# Minibinder mutations against prefoldin subunit 2

The target was prefoldin subunit 2 from Rhodotorula.

Target sequence: MSSGKSKALTEQEIGVQVRQRQSELQSLVQKLTDLERDAEEHALVLETLQEASKTEPDRKCFRLVGGVLVERTVKDVAPQLESQFEQIKSLLETLTSQYKTKEASFAQWQRDNNVVIRQR

Starting minibinder sequence: SEREEMREEMREFAKKVKGMSEEEAEEAIKEFMKEFMERFKDVPESIVQMYLNIFFVLVMLLAKRR

A model of the two together, with the target as the first chain:
């Protein structure tokens, strides 16, 4: 299995690994932060759109499809935006799971190599 | 960040559209789209399209219907 204790890493190799693993975790945090913001934006638009769909279902709006603006109605766009919002939520779940896995892997690597990181 | 810049450009455009008729907003959206996509051409296209799709729905709802 991951029994790396029979091969000691040099101090340089430990430094490279720490930096790389921290960078990967930071990248995932940034992606999660961006997506959480995107989800908030979608939720606000969806609320407004769903209300308009009941009161002004034929109101003109546009979708960008393959670089082309396509005329649609509010009624047509609401389910499309709902689907996009669900995709964002699903990606958030996936990235959160990836973050937890990488965080646990880093913690295990630190134990296996007797690495102590002064972040506190 | 690039996302914050995109959001700021969109907010400024939304302020302009609030005073427009639907016809004026439609024309302004077409011009804005071309300029926005050129300015952020180094951002992955899927991200730019996501932002524009959400935004164009909101902007048309802000334009004066009557």

All structures were computed rather than measured, as was every judgment of whether a mutation strengthened, weakened or preserved binding.

## 1. Positions 33 and 57

The mutant combining M to H at position 33 and V to A at position 57 was predicted to enhance affinity and became the template for further mutations. In binder helix 2, M33 had touched the target's L64 and L69, while H33 kept only L64. In helix 3, V57 had rested against the target's V45, L49 and V77, whereas A57 only grazed the hydrophobic surface there. Binder I29 and F56 both gained contact with target F62. The smaller alanine may have let the binder settle closer to that strand, but neither mutation could be credited separately.

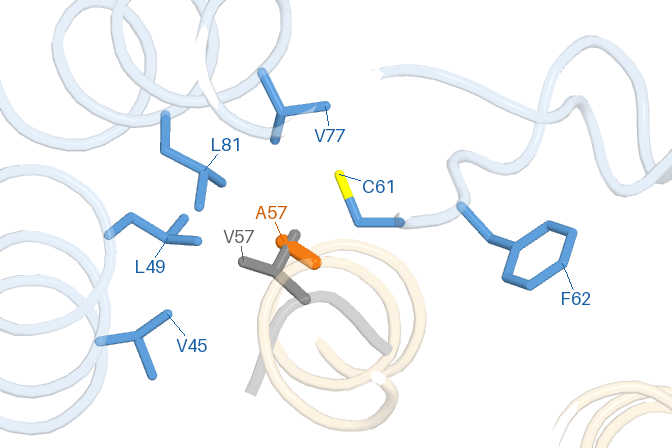
V to A at position 57 near target V45, L49, F62 and V77, with the old side chain gray, the new one orange and target residues blue. Here and below, any dashes link polar atoms that lie close in one sampled model; a bond that most other predictions lack is treated as absent in the text.

## 2. Position 57

With A to L at position 57, predicted binding fell relative to the template. Leucine reached the target's L49, R63, V77 and L81, but binder M50 lost contact with target D38. Filling this space may have displaced helix 3, and A57 stayed.

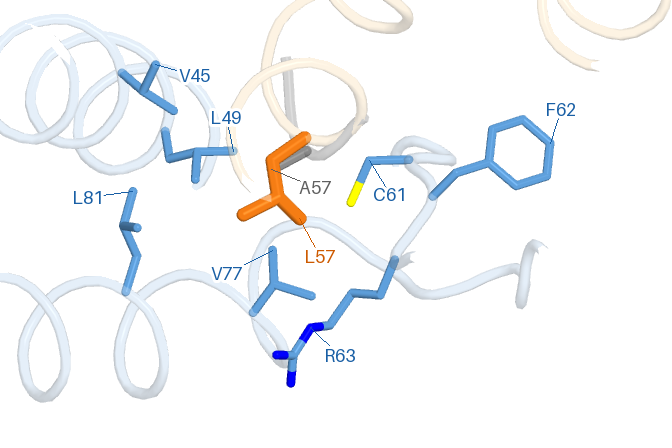
A to L at position 57, with target L49, R63, V77 and L81.

## 3. Position 65

Taken on its own, R to N at position 65 appeared neutral for predicted binding. In the binder's tail, R65 had formed a salt bridge with target E56 while lying near the similarly charged target R59. Asparagine hydrogen-bonded to E56 and still touched R59. Losing an attraction and a repulsion together may have evened out, and the template kept R65.

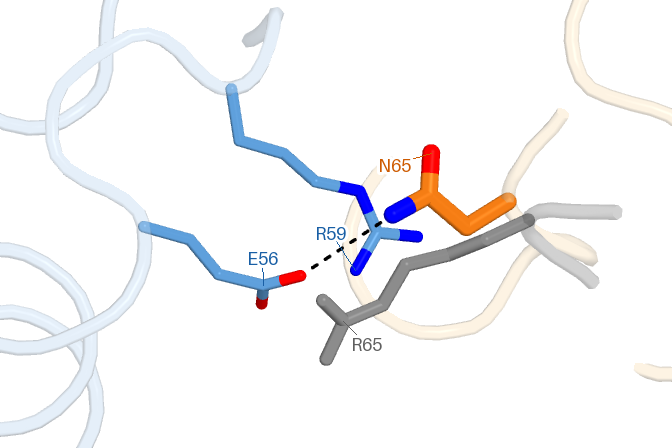
R to N at position 65, with target E56 and R59.

## 4. Position 52

L to F at position 52 had little effect on modelled binding and was not retained. From helix 3, the ring extended leucine's contact with target L64 to L69 as well. Binder H33 gained a hydrogen bond to the target's G67 backbone but left L64, and binder F56 left L69. The larger residue seemed mostly to redistribute the packing.

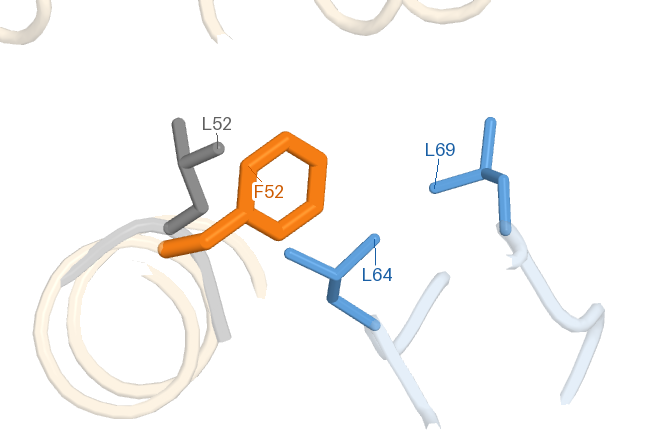
L to F at position 52, with target L64 and L69.

## 5. Positions 26 and 60

The mutant pairing E to K at position 26 with M to Y at position 60 was predicted to lower affinity and was dropped. In helix 2, E26 had formed a salt bridge with target K60 while lying near target E71. Lysine reversed this, pairing with E71 and facing a like charge at K60. In helix 3, tyrosine kept methionine's contacts with target K60, C61 and F62 but lost a backbone hydrogen bond to target R59. Either mutation could have been responsible.

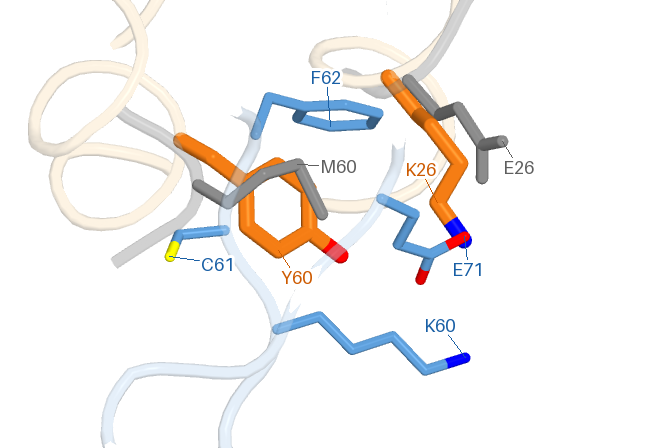
E to K at position 26 and M to Y at position 60, with target K60, C61, F62 and E71.

## 6. Position 63

The computed effect of A to E at position 63 was a large drop in binding relative to the template. A63, just beyond helix 3, had made a backbone hydrogen bond with target R59. The mutant could not be placed reliably on the target, so no contacts were available to explain the loss. Alanine was kept.

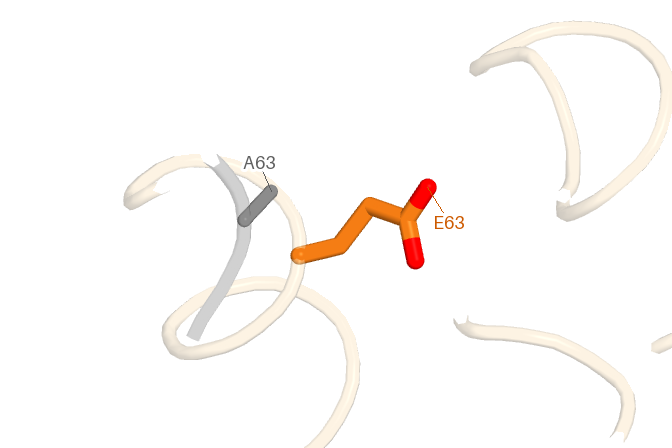
A to E at position 63, with no target residue near enough to be drawn.

## 7. Position 51

By itself, Y to F at position 51 appeared to favor binding in the prediction, and this mutant became the template. Y51, in helix 3, had touched and hydrogen-bonded to target D38, whereas phenylalanine hardly reached it. Removing the hydroxyl may have left that carboxylate freer to meet water or the binder's arginines, although the contacts did not establish a cause.

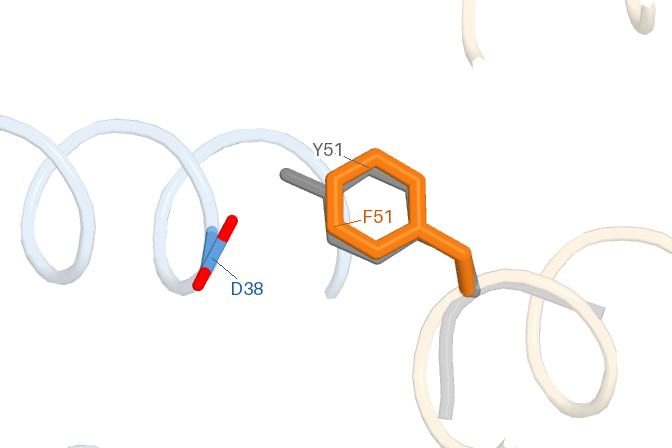
Y to F at position 51, with target D38.

## 8. Position 61

L to M at position 61 weakened predicted binding and was discarded. Near the end of helix 3, methionine preserved leucine's contact and backbone hydrogen bond with target R59 and also reached target L49. However, binder E22 lost its salt bridge to R59, and binder M50 and N53 lost packing against target H42 and L64, respectively. Leucine's compact, branched shape may have seated the helix better.

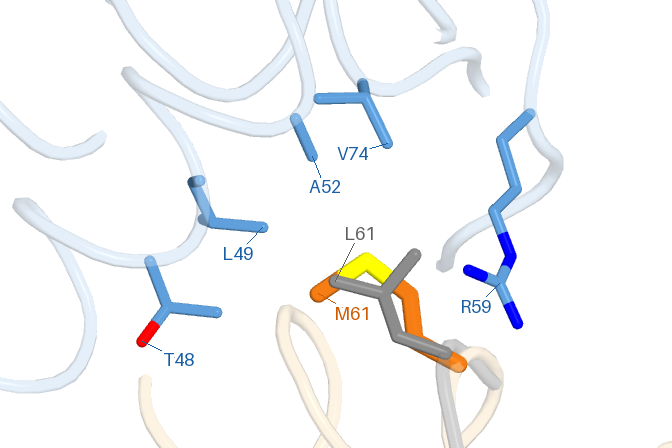
L to M at position 61, with target T48, L49, A52 and R59.

## 9. Position 29

The mutant with I to M at position 29 was predicted to preserve affinity. From helix 2, isoleucine had touched target F62, and the longer methionine reached L69 too. Either hydrophobic residue seemed to suit this strand surface, and I29 remained.

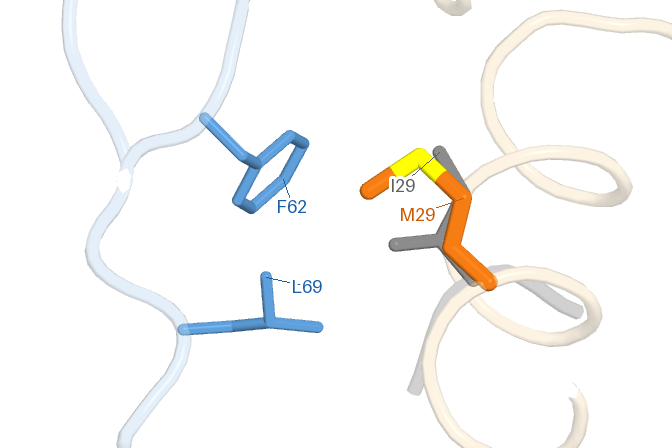
I to M at position 29, with target F62 and L69.

## 10. Position 61

For L to R at position 61, modelled binding was reduced relative to the template. Arginine gained a salt bridge to target E56, but it brought a positive charge beside target R59 and lost the backbone hydrogen bond to that residue. The new pairing apparently did not compensate, and leucine stayed.

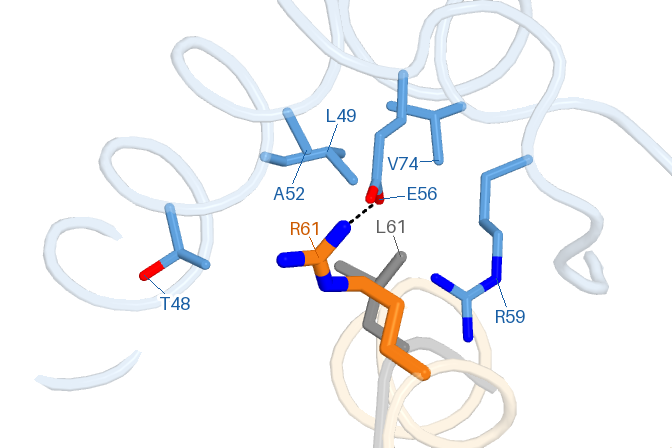
L to R at position 61, with target L49, E56 and R59.

## 11. Positions 50 and 61

Taken together, M to R at position 50 and L to H at position 61 appeared to disfavor binding in the model, and neither was kept. M50, in helix 3, had lain against target D38 and H42, while arginine found no lasting partner. H61 retained the backbone bond to target R59, hydrogen-bonded further with it and touched target T48. In helix 1, binder R3 and R7 lost salt bridges to target D34 and D38, respectively. Those losses may have outweighed the gains, though the two mutations could not be separated.

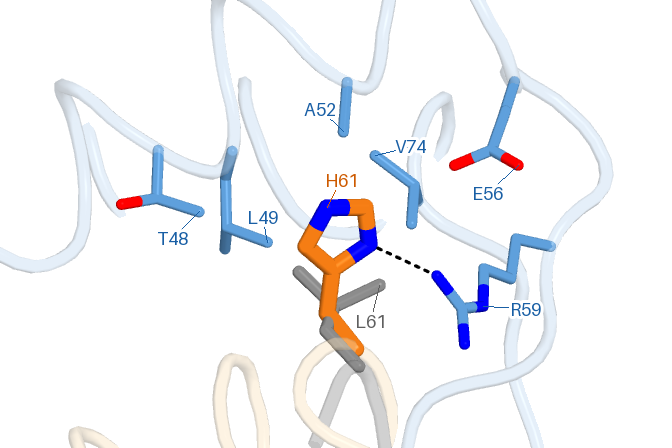
L to H at position 61, with target T48, L49 and R59.

## 12. Positions 33 and 56

H to M at position 33 with F to K at position 56 greatly weakened predicted binding, left no trustworthy model of the complex and was set aside. H33 had touched target L64. F56, in helix 3, had covered target F62, L64 and L69 and shared a backbone hydrogen bond with F62. Because the starting design had accommodated M33, a charged lysine on this hydrophobic patch was the likelier cause, although it was not tested alone.

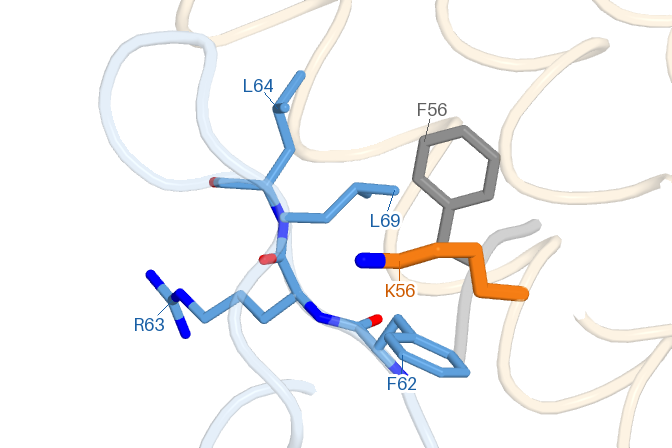
F to K at position 56, with target F62, L64 and L69.

## 13. Positions 29 and 51

The mutant carrying I to V at position 29 and F to A at position 51 was computed to lower affinity and was not adopted. Valine still touched target F62, while alanine lost the ring's faint contact with target D38. Binder R7 also lost its salt bridge to D38 and its packing against target E41. The ring may have helped position helix 1, but the shorter residue at 29 could also have contributed.

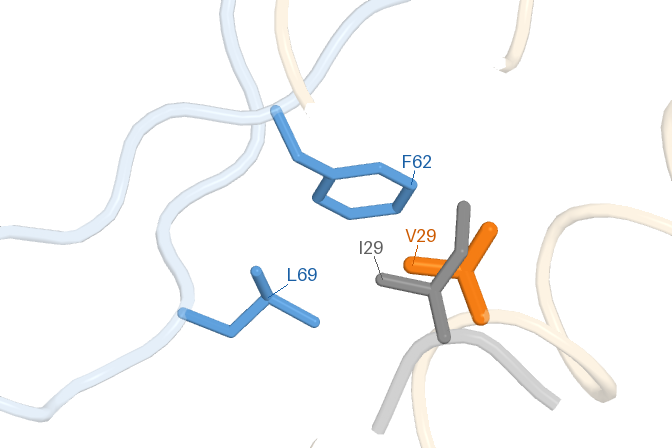
I to V at position 29, with target F62 and L69.

## 14. Position 7

With R to N at position 7, predicted binding dropped far below that of the template. From helix 1, R7 had formed salt bridges with target D38 and E41, despite lying against the positive target R37. The short, neutral asparagine only brushed E41, and binder E4 lost its salt bridge to R37. Arginine's reach and charge probably anchored helix 1 to this acidic patch, and R7 was retained.

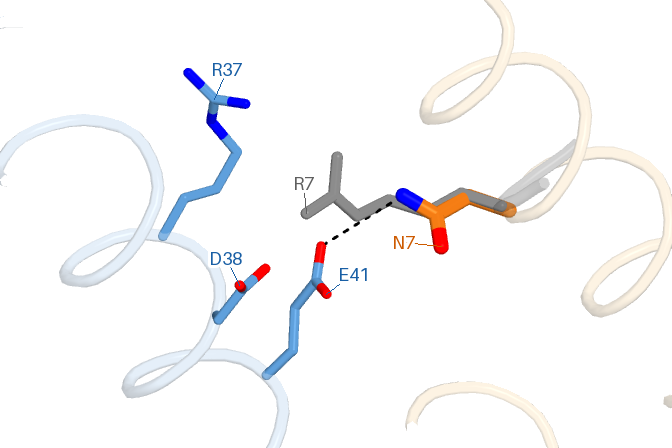
R to N at position 7, with target R37, D38 and E41.

## 15. Position 54

On its own, I to L at position 54 appeared to favor modelled binding, and the mutant became the template. In helix 3, isoleucine had contacted target H42 and L81. Leucine kept these and added target E41 and V45. Branching farther from the backbone probably fitted the target's helices better, and leucine also tends to favor helix formation.

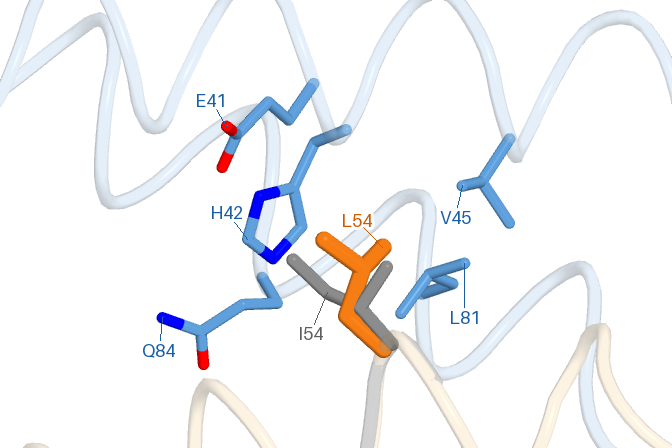
I to L at position 54, with target E41, H42, V45 and L81.

## 16. Position 52

L to Y at position 52 sharply weakened predicted binding, so leucine stayed. Tyrosine touched target L64 and L69, but binder H33, N53 and F56 all lost their packing against L64. Phenylalanine had been tolerated on an earlier template, which suggested that ring size alone was not the problem. The hydroxyl may have been hard to accommodate in this hydrophobic cluster.

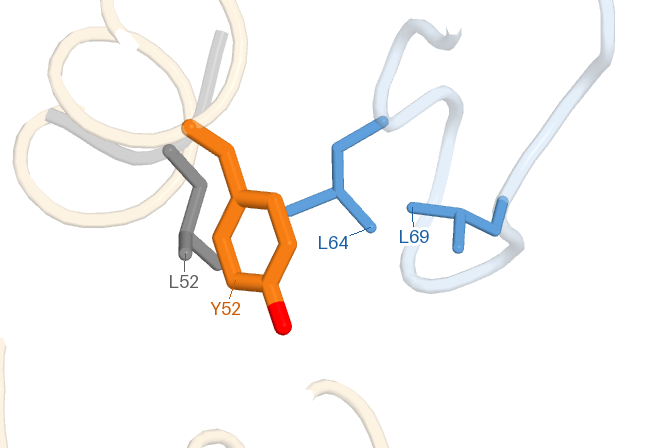
L to Y at position 52, with target L64 and L69.

## 17. Positions 10 and 29

The mutant with M to R at position 10 and I to M at position 29 was predicted to preserve affinity, and the template was unchanged. In helix 1, M10 had made no consistent target contact, while arginine formed a salt bridge with target E41. M29 again touched target L69 as well as F62. The new salt bridge may have added little because binder R7 already paired with E41.

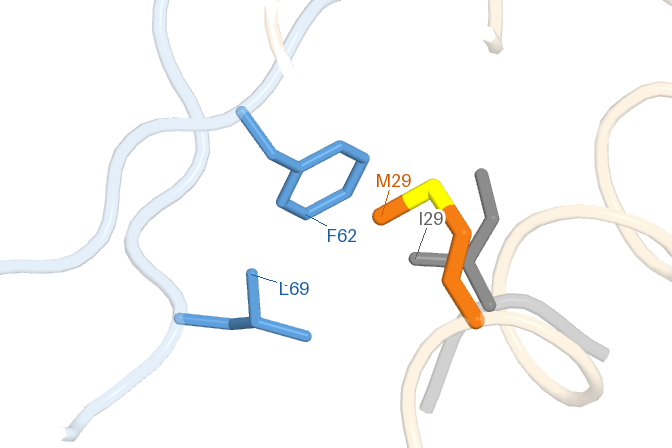
I to M at position 29, with target F62 and L69.

## 18. Position 23

For E to D at position 23, computed binding was comparable to the template's. Neither residue made sustained contact with the target from this helix 2 position, so shortening the side chain while keeping its charge probably mattered little. E23 was kept.

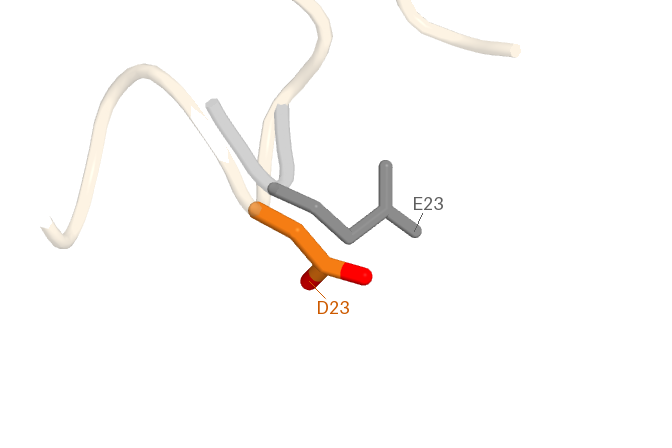
E to D at position 23, with no target residue near enough to be drawn.

## What the target favored

The best design was mutant 15, which carried M to H at position 33, Y to F at position 51, I to L at position 54 and V to A at position 57. It had a confidently modelled interface and was predicted to bind far better than the starting design.

Final sequence: SEREEMREEMREFAKKVKGMSEEEAEEAIKEFHKEFMERFKDVPESIVQMFLNLFFALVMLLAKRR

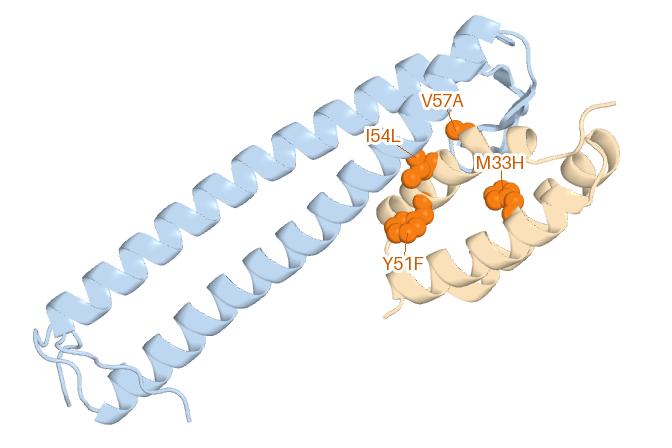
The final complex, with the target pale blue, the binder pale orange and side chains that differ from the start as orange spheres.

The predictions favored hydrophobic cover for the target's strand residues F62, L64 and L69. Binder F56 was central, supported by L52, M60 and isoleucine or methionine at 29, with H33 alongside and N53 hydrogen-bonding to the backbone of target L64. Against the target's helices, they favored leucine at 54 and a small alanine at 57, with M50 and L58 completing the packing. Phenylalanine was preferred at 51, and leucine at 61 beside target R59.

Among charged positions, the clearest preference was for arginine at 7, spanning target D38 and E41. Binder R3, E4, E22 and E26 supplied further salt bridges, while positions 10, 23 and 65 tolerated the mutations tried.

The predictions argued most strongly against asparagine at 7, tyrosine at 52, glutamate at 63 and, by inference from a double mutant, lysine at 56. They also disfavored leucine at 57 and every replacement tried at 61. Added contacts often failed to help when neighboring residues lost their own.